Mutations in a VH/VL antibody against a PepSY-like domain protein

The most distinctive feature of this site is an arginine in a target loop, ringed by lysines and offering a binder a strongly positive surface. The target is a beta-lactamase-inhibitor-like, PepSY-like domain-containing protein from an unclassified member of the Sphingobacteriales. Structures and binding changes alike were computed, the latter from a structure prediction model's own rating of each interface; nothing was tested in the lab, so whether any design binds is unknown. Residues are numbered sequentially along each chain.

Target sequence: MKNLILLAALFLSINAFAADKNPTVSDRVLKTFNQLFADAQDVHWSSIGKYTEASFKNGDVRTRAFLDKKGVLVKTIRYYNEEGLPFDVLYKVKKAYTRHDIWGVVEVSDCKATSYRITLKDHKNWYHVDVDAQGDIMLYKKYKRADA

Starting design: VH: EVKLHQSGAELVNPGASVKISCKAPGYTIKDDTIEWVKQRPGHGLEWIGEIFARDDDTNYNEKFKDKATFTADTSSNTAYMQLSSLTSDDSAVYYCAKESYDYWGQGTTVTVSS VL: DIELTQSPSSMYASLGERVTITCKASQDASGRMNWFQQKPGKSPKTLIYHADRLEDGVPSRFSGSGSGQDYSLIISSLEFEDMGIYYCLQISSYSDTFGGGTKLELK

Folding the sequences together gives this model.
Amino acid sequence: MKNLILLAALFLSINAFAADKNPTVSDRVLKTFNQLFADAQDVHWSSIGKYTEASFKNGDVRTRAFLDKKGVLVKTIRYYNEEGLPFDVLYKVKKAYTRHDIWGVVEVSDCKATSYRITLKDHKNWYHVDVDAQGDIMLYKKYKRADA
Amino acid sequence: EVKLHQSGAELVNPGASVKISCKAPGYTIKDDTIEWVKQRPGHGLEWIGEIFARDDDTNYNEKFKDKATFTADTSSNTAYMQLSSLTSDDSAVYYCAKESYDYWGQGTTVTVSS
Amino acid sequence: DIELTQSPSSMYASLGERVTITCKASQDASGRMNWFQQKPGKSPKTLIYHADRLEDGVPSRFSGSGSGQDYSLIISSLEFEDMGIYYCLQISSYSDTFGGGTKLELK
Repeated sequence: MKNLILLAALFLSINAFAADKNPTVSDRVLKTFNQLFADAQDVHWSSIGKYTEASFKNGDVRTRAFLDKKGVLVKTIRYYNEEGLPFDVLYKVKKAYTRHDIWGVVEVSDCKATSYRITLKDHKNWYHVDVDAQGDIMLYKKYKRADA
Repeated sequence: EVKLHQSGAELVNPGASVKISCKAPGYTIKDDTIEWVKQRPGHGLEWIGEIFARDDDTNYNEKFKDKATFTADTSSNTAYMQLSSLTSDDSAVYYCAKESYDYWGQGTTVTVSS
Repeated sequence: DIELTQSPSSMYASLGERVTITCKASQDASGRMNWFQQKPGKSPKTLIYHADRLEDGVPSRFSGSGSGQDYSLIISSLEFEDMGIYYCLQISSYSDTFGGGTKLELK
């Protein structure tokens, strides 16, 4: 229960503000970004509330990094397939959803925790499943597939 | 140790119905799919179908769709299978299992008198 | 539906012997093959899930392998307690299908 609320708050708290495309990026933010994400490609900057967001590719992984005015990394959001999941998370999910296919993963990390929203499908339905920092799985939403 | 507990053996007349229960004394079946399986002597195991307990979403083996009806009661943490219009071919042991098949019920013997 | 052909239907084996039981699917089961043991008067017990993953509490002498249409259960060194009937199960399609079973008896 708490972990679902935390995940929802993490997804909603930054996205509540209108993004400012092409902001001036401070030297502190650029320094931290270049140190942490030296191999980043296709970097696009935006401003969301008091944060500066970088949207980029880190290898094949689409990444959004949020930095504060002091250049401190506050949060990352990463988008990948099942191959990017920690082994224990992957096999817990596969055991709980034994006949389902993992379609995609959204990983959210801050200084305290990493959690996952995993999209699965079976023959009839889509499933959005949240996995908290302790590995606990909670079904958030189930939809009938339009493409079934 | 987590187990599924099924209702007891049934002796029934042809043409009658029977309702078998499957209860998880551990925790919730709400976000699980419960599988139902038939075993006749000498016939091995046959999948009857499944139910997702939260929303009563069901899948039936076509062979059994006019024979079996699944329901679930998440408040009592119990899944049910009703078998209707019983014949001697319905005499079998019936199992419930979780979707992962890591937990099975003990089986419910149904005997249709002839 | 995916049909499963399990072989052999019965067999005799000696203690310590390596036992192999096979399950052939009529179409690609995508590694979604489970293996079960059933002793007389008991519920089935899961041994292997997803072709090659050992269920918790199952002795390491059991293993599984395979992909596509061809799957195997292996007992590396048979013990007395391993006597019983073994079934494969595919969960790849919308309907689950069990193999016909393999009765394993002591020689």

The arginine is target Arg99. In the starting model it formed salt bridges with VH Glu35, VH Glu99 and VL Asp96, while VL Ile91 packed against it. Nearby, VL Glu55 paired with target Lys95, and VL Arg32 paired with target Asp101, the one acidic partner here. At the other edge, VH Asp55 and Asp57 paired with target Lys142, Asp57 also reached Lys124, and VH Phe52 covered Leu139. Each design below was compared with the parent, the best design up to that point.

Design 1. The mutations were VH Phe52→Trp, VH Glu99→Tyr and VL Asp96→Trp. The predicted effect was strongly negative, and the parent was kept. Phe52, in CDR-H2, had packed on target Leu139 and Lys142; Glu99 (CDR-H3) and Asp96 (CDR-L3) had both paired with Arg99. With all three replaced, the model gave no reliable placement for the new side chains. One inference is that large aromatic rings fitted poorly around Arg99, though the three mutations were not separated.

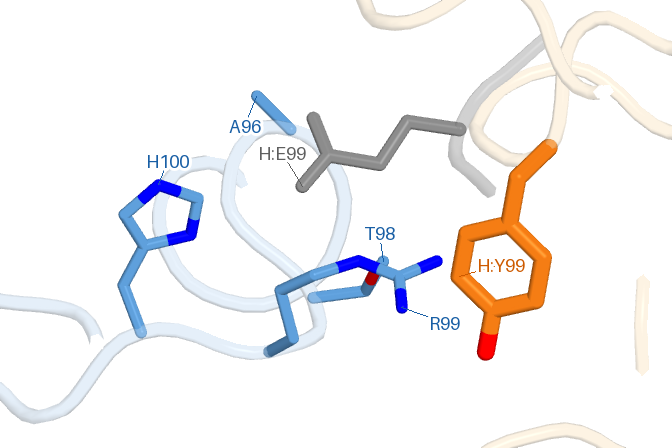
VH Glu99→Tyr laid onto the earlier design's pose, with the old side chain gray, the new one orange and target residues Ala96, Thr98, Arg99 and His100 blue. Throughout, dashed lines are the polar contacts of just the one model drawn; only those that persist from model to model count as bonds in the text.

Design 2. VH Glu99→Gly, VL Arg32→Lys and VL Tyr94→Ser were combined. The predicted effect was positive, and this design became the parent. Gly99 gave up the salt bridge to target Arg99 but kept its backbone hydrogen bond. Lys32, in CDR-L1, still paired with Asp101 and bonded to the backbone of Arg99, but no longer to that of His100. Ser94, in CDR-L3, still packed on His123, as the larger tyrosine had. The loss at position 99 was perhaps tolerated because VH Glu35 and VL Asp96 still supplied negative charge to Arg99. Which mutation brought the gain cannot be told.

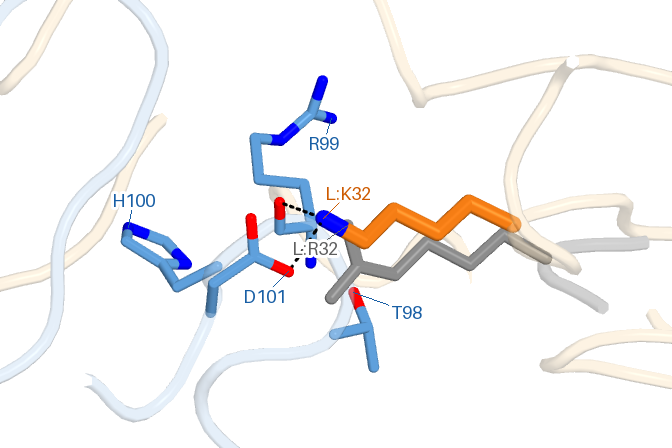
VL Arg32→Lys, shown with target residues Thr98, Arg99, His100 and Asp101.

Design 3. Here VH Arg54→Gly, VH Asp55→Ser and VL Ile91→Asp were introduced. The predicted effect was strongly negative, leaving the parent unchanged. Arg54 had made no steady contact with the target. Asp55, in CDR-H2, had paired with Lys142, and Ile91, in CDR-L3, had packed on Thr98 and Arg99. The variant's interface could not be placed with confidence. Serine carries no charge to pair with Lys142, which probably contributed, but the share of each mutation is unknown.

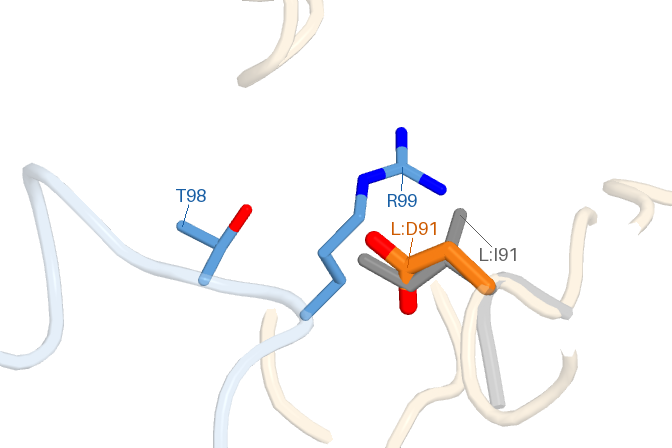
VL Ile91→Asp laid onto the earlier design's pose, with target residues Thr98 and Arg99.

Design 4. A single mutation, VL Met33→Val, was made in CDR-L1. The predicted effect was neutral, and the parent stayed in place. Neither methionine nor valine made a steady contact with the target, which agrees with the absence of a clear change: one apolar side chain simply replaced another away from the interface.

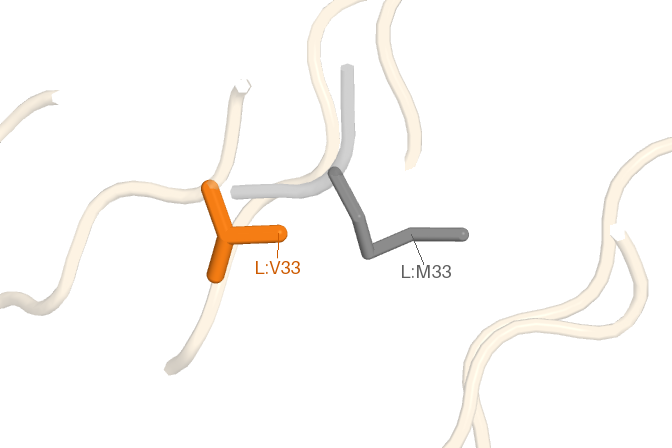
VL Met33→Val, with no target residue close enough to be drawn.

Design 5. Three light-chain mutations were made together: Lys32→Gly, His50→Thr and Glu55→Gln. Their combined predicted effect was strongly negative, and they were not carried forward. In the parent, Lys32 paired with target Asp101, His50 packed on Lys94 and Thr98 and bonded to the backbone of Thr98, and Glu55 paired with Lys95. The model found no dependable position for the replacements. Glycine and glutamine both lack the charge needed for the original salt bridges, a likely but unproven part of the loss.

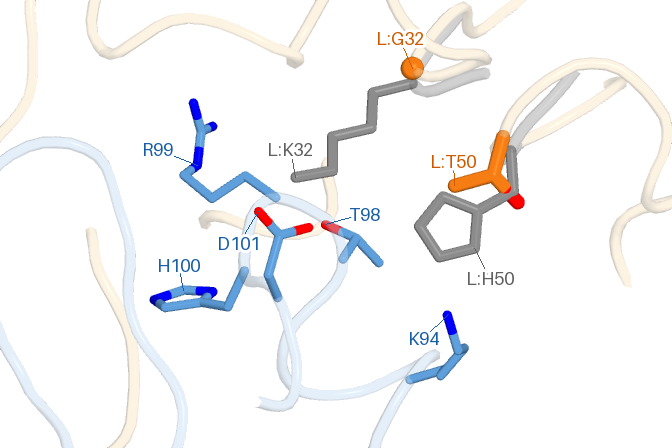
VL Lys32→Gly and His50→Thr laid onto the earlier design's pose, with target residues Lys94, Thr98, Arg99, His100 and Asp101.

Design 6. VL Asp96→Gly was tested alone. The predicted effect was positive, and the mutation was carried into the new parent. Asp96 had formed a salt bridge with target Arg99, whereas Gly96 made only marginal contact with it. Elsewhere, VH Trp47 and Glu50 now packed on Arg99, and VH Asn59 bonded to Lys124. In exchange, the backbone bond from VH Gly99, the packing of VL Lys32 on Arg99 and the bond from VL His50 to the backbone of Thr98 disappeared. The heavy chain's acids and Trp47 may have held Arg99 well enough to make Asp96 dispensable.

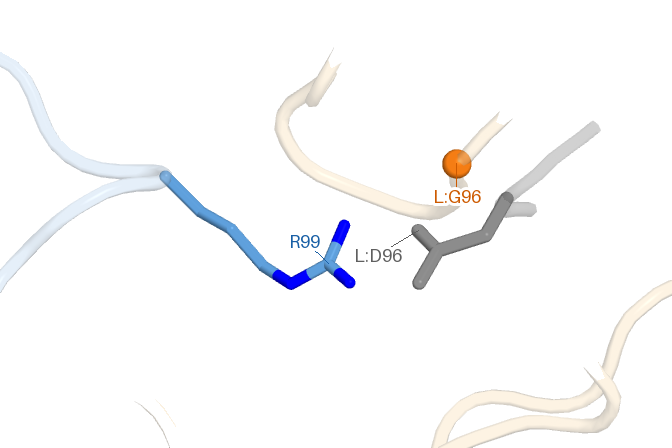
VL Asp96→Gly, shown with target residue Arg99.

Design 7. The mutations were VH Phe52→Asp, VH Ser100→Gly and VL Ser94→Tyr, the last restoring the starting residue. The predicted effect was strongly negative, so the parent was retained. Phe52 had packed on target Leu139 and Lys142, Ser100 (CDR-H3) on Lys95, and Ser94 on His123. None of the new residues was placed convincingly. Aspartate is a poor match for apolar Leu139, which may have hurt, but this design alone could not isolate it.

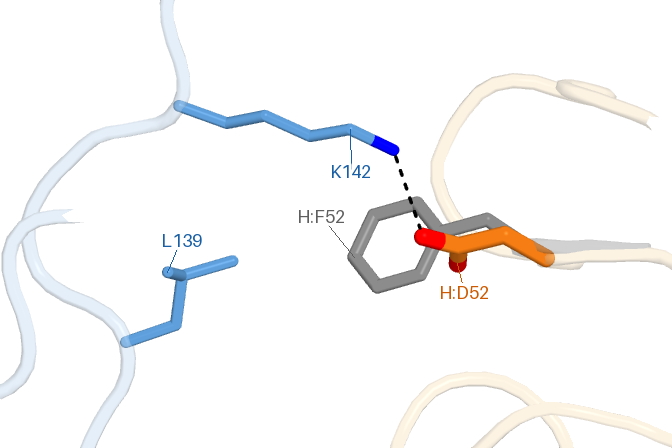
VH Phe52→Asp, shown with target residues Leu139 and Lys142.

Design 8. VH Glu50→Pro, VL Arg53→Gln and VL Ser94→Leu were tried together. The predicted effect was roughly neutral, and the parent did not change. Pro50 lost the salt bridge that Glu50, in CDR-H2, had made with Arg99. Gln53, in CDR-L2, kept its packing on Tyr91 but not on Phe87, and Leu94 still packed on His123. VH Asn59 lost its bond to Lys124, while VH Gly99 gained a backbone bond to Thr98 and VL Ser93 packed on Asp122. These gains may have offset the losses; the individual effects remain hidden.

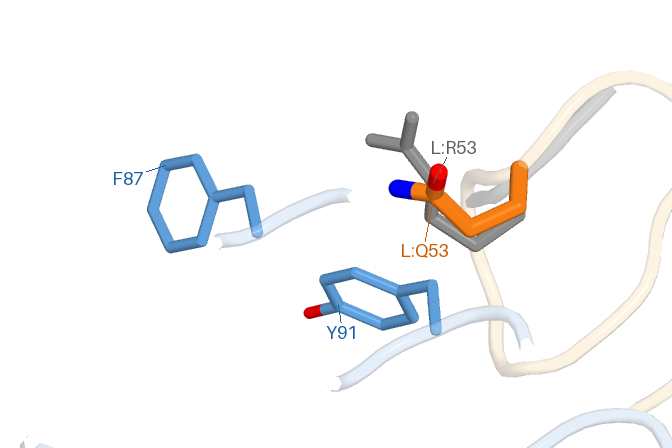
VL Arg53→Gln, shown with target residues Phe87 and Tyr91.

Design 9. Two light-chain mutations, Glu55→Val and Ser94→Leu, were paired. The predicted effect was strongly negative, and neither was kept. Glu55 had formed a salt bridge with target Lys95, and Ser94 had packed on His123; the variant gave no trustworthy arrangement for either replacement. Since Ser94→Leu had also been present in the neutral design 8, suspicion falls on valine, which cannot pair with Lys95. That remains an inference, as Glu55→Val was not tested alone.

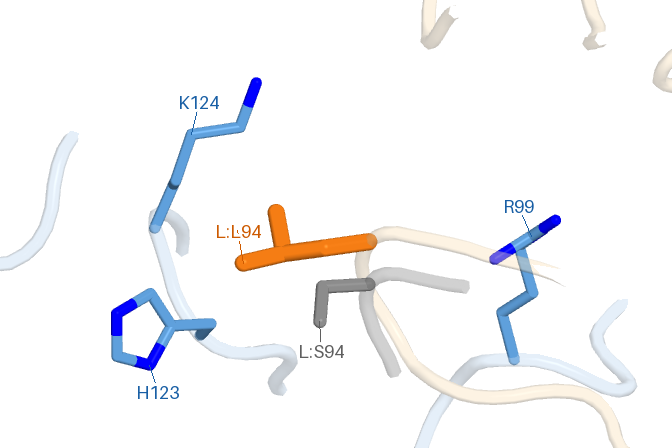
VL Ser94→Leu, shown with target residues Arg99, His123 and Lys124.

Design 10. This design combined VH Thr58→Ile, VH Tyr101→Phe and VL Arg53→Pro. The predicted effect was strongly negative, and the parent stood. Thr58, in CDR-H2, had bonded to target Lys124 through its backbone, Tyr101 had only grazed Arg99, and Arg53 had packed on Phe87 and Tyr91. No confident placement emerged for the new residues. The contacts do not show which mutation was responsible.

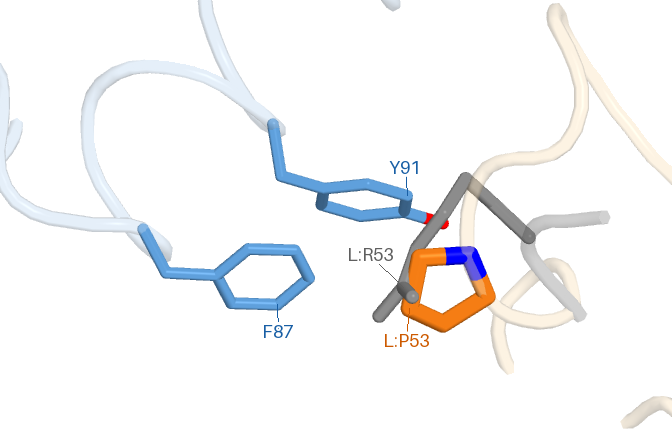
VL Arg53→Pro, shown with target residues Phe87 and Tyr91.

Design 11. VH Thr33→Asn and VL Tyr49→Trp were made together. The predicted effect was positive, and both entered the new parent. Position 33, in CDR-H1, had no steady target contact before or after. Tyr49, a framework residue, had packed on Lys95 alone; Trp49 packed on Tyr91, Lys94 and Lys95, although VL Ile91 lost its packing on Thr98. The larger aromatic surface of tryptophan is a plausible source of the gain, but a contribution from Asn33 was not excluded.

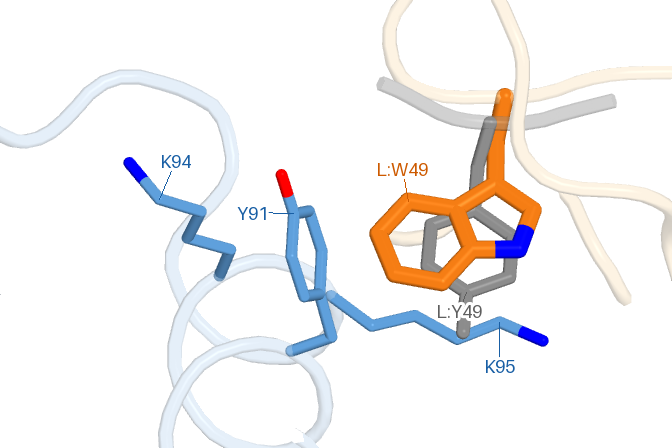
VL Tyr49→Trp, shown with target residues Tyr91, Lys94 and Lys95.

Design 12. VH Phe52→Asp was combined with VL Ser30→Asp and VL Trp49→Tyr. The predicted effect was clearly negative, and the parent was kept. Asp52 exchanged packing on Leu139 and Lys142 for a salt bridge with Lys142, while VH Arg54 moved onto Leu139. Tyr49 kept only the contact with Lys95, and VL Ile91 regained Thr98. Asp30, previously a serine without steady contact, sat close to target Asp101, where like charges would be expected to repel. The three effects could not be separated here.

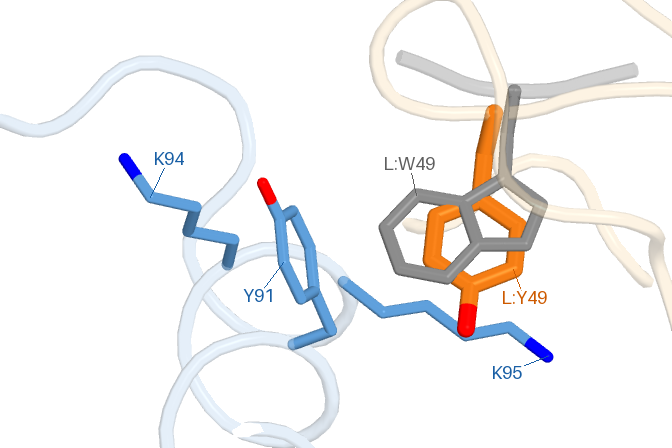
VL Trp49→Tyr, shown with target residues Tyr91, Lys94 and Lys95.

Design 13. VH Phe52→Asp was then tested on its own. The predicted effect was clearly negative, and phenylalanine was retained. As before, Asp52 paired with target Lys142 but no longer packed on Leu139, and VH Arg54 packed there instead. The new charge pair apparently did not repay the loss of the aromatic ring's apolar contact.

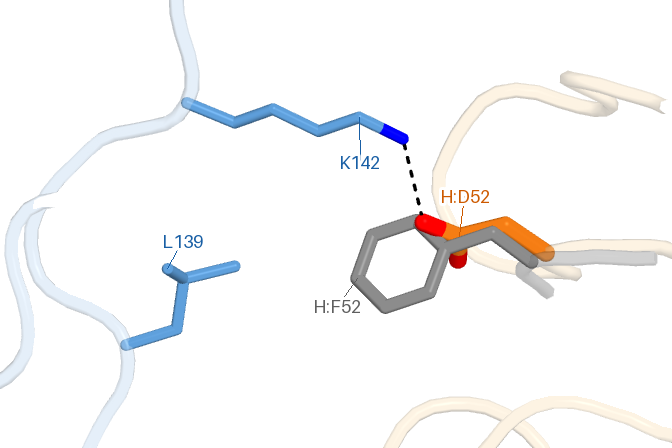
VH Phe52→Asp, shown with target residues Leu139 and Lys142.

Design 14. VH Thr28→Asn was joined to VL Trp49→Tyr. The predicted effect was strongly negative, and the parent remained. Position 28, in CDR-H1, touched nothing on the target in either form. Tyr49 again lost the packing on Tyr91 and Lys94 and held only Lys95, while VL Ile91 recovered Thr98. The smaller aromatic surface probably contributed, but the contacts do not explain so large a drop.

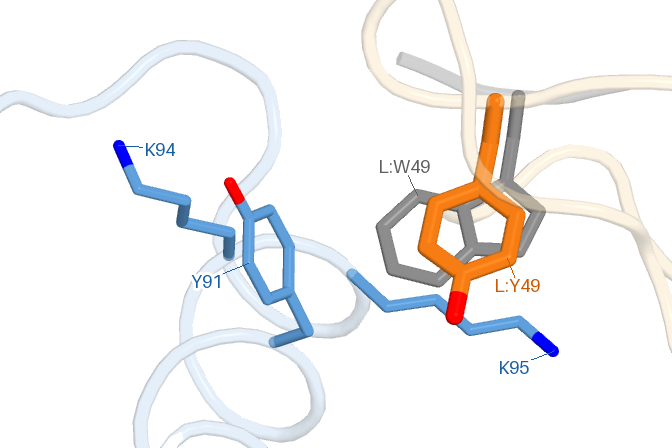
VL Trp49→Tyr, shown with target residues Tyr91, Lys94 and Lys95.

The best design overall was therefore the parent established by design 11. It carried VH Thr33→Asn and Glu99→Gly, with VL Arg32→Lys, Tyr49→Trp, Tyr94→Ser and Asp96→Gly. Against the starting design its predicted effect was strongly positive, and its modelled interface was moderately confident.

Final design: VH: EVKLHQSGAELVNPGASVKISCKAPGYTIKDDNIEWVKQRPGHGLEWIGEIFARDDDTNYNEKFKDKATFTADTSSNTAYMQLSSLTSDDSAVYYCAKGSYDYWGQGTTVTVSS VL: DIELTQSPSSMYASLGERVTITCKASQDASGKMNWFQQKPGKSPKTLIWHADRLEDGVPSRFSGSGSGQDYSLIISSLEFEDMGIYYCLQISSSSGTFGGGTKLELK

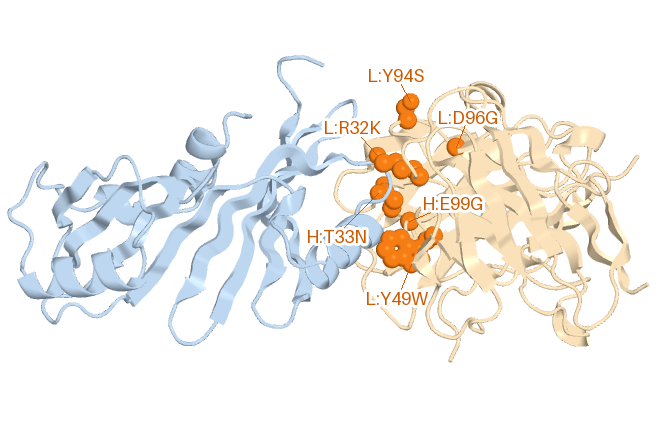
The whole final complex, with the target pale blue, the binder pale orange and the side chains that differ from the start as orange spheres.

What the predictions favor is a binder that answers the target's positive charge without placing an acid at every position. Around Arg99, VH Glu35 and Glu50 supplied the charge in the final model. Glycine at VL 96 was favored on its own, and glycine at VH 99 was accepted within a favorable combination; large aromatics at these two positions appeared only in a strongly unfavorable one. Glu50 itself may be replaceable, since its loss was part of a neutral design.

Along the lysines, acids at VH 55 and 57 and at VL 55 formed the salt bridges. Every design that neutralized VH Asp55 or VL Glu55 was strongly unfavorable, though always with other mutations present. VL 32 suits a basic residue facing target Asp101, and an added acid near Asp101 is best avoided.

Charge was not the whole answer. VH 52 favored an aromatic side chain over Leu139, the clearest lesson because aspartate failed there alone. VL 49 appeared to favor tryptophan across Tyr91, Lys94 and Lys95, and VL 91 probably suits an apolar residue beside Arg99. VL 94 looked more permissive: serine and leucine both packed on His123.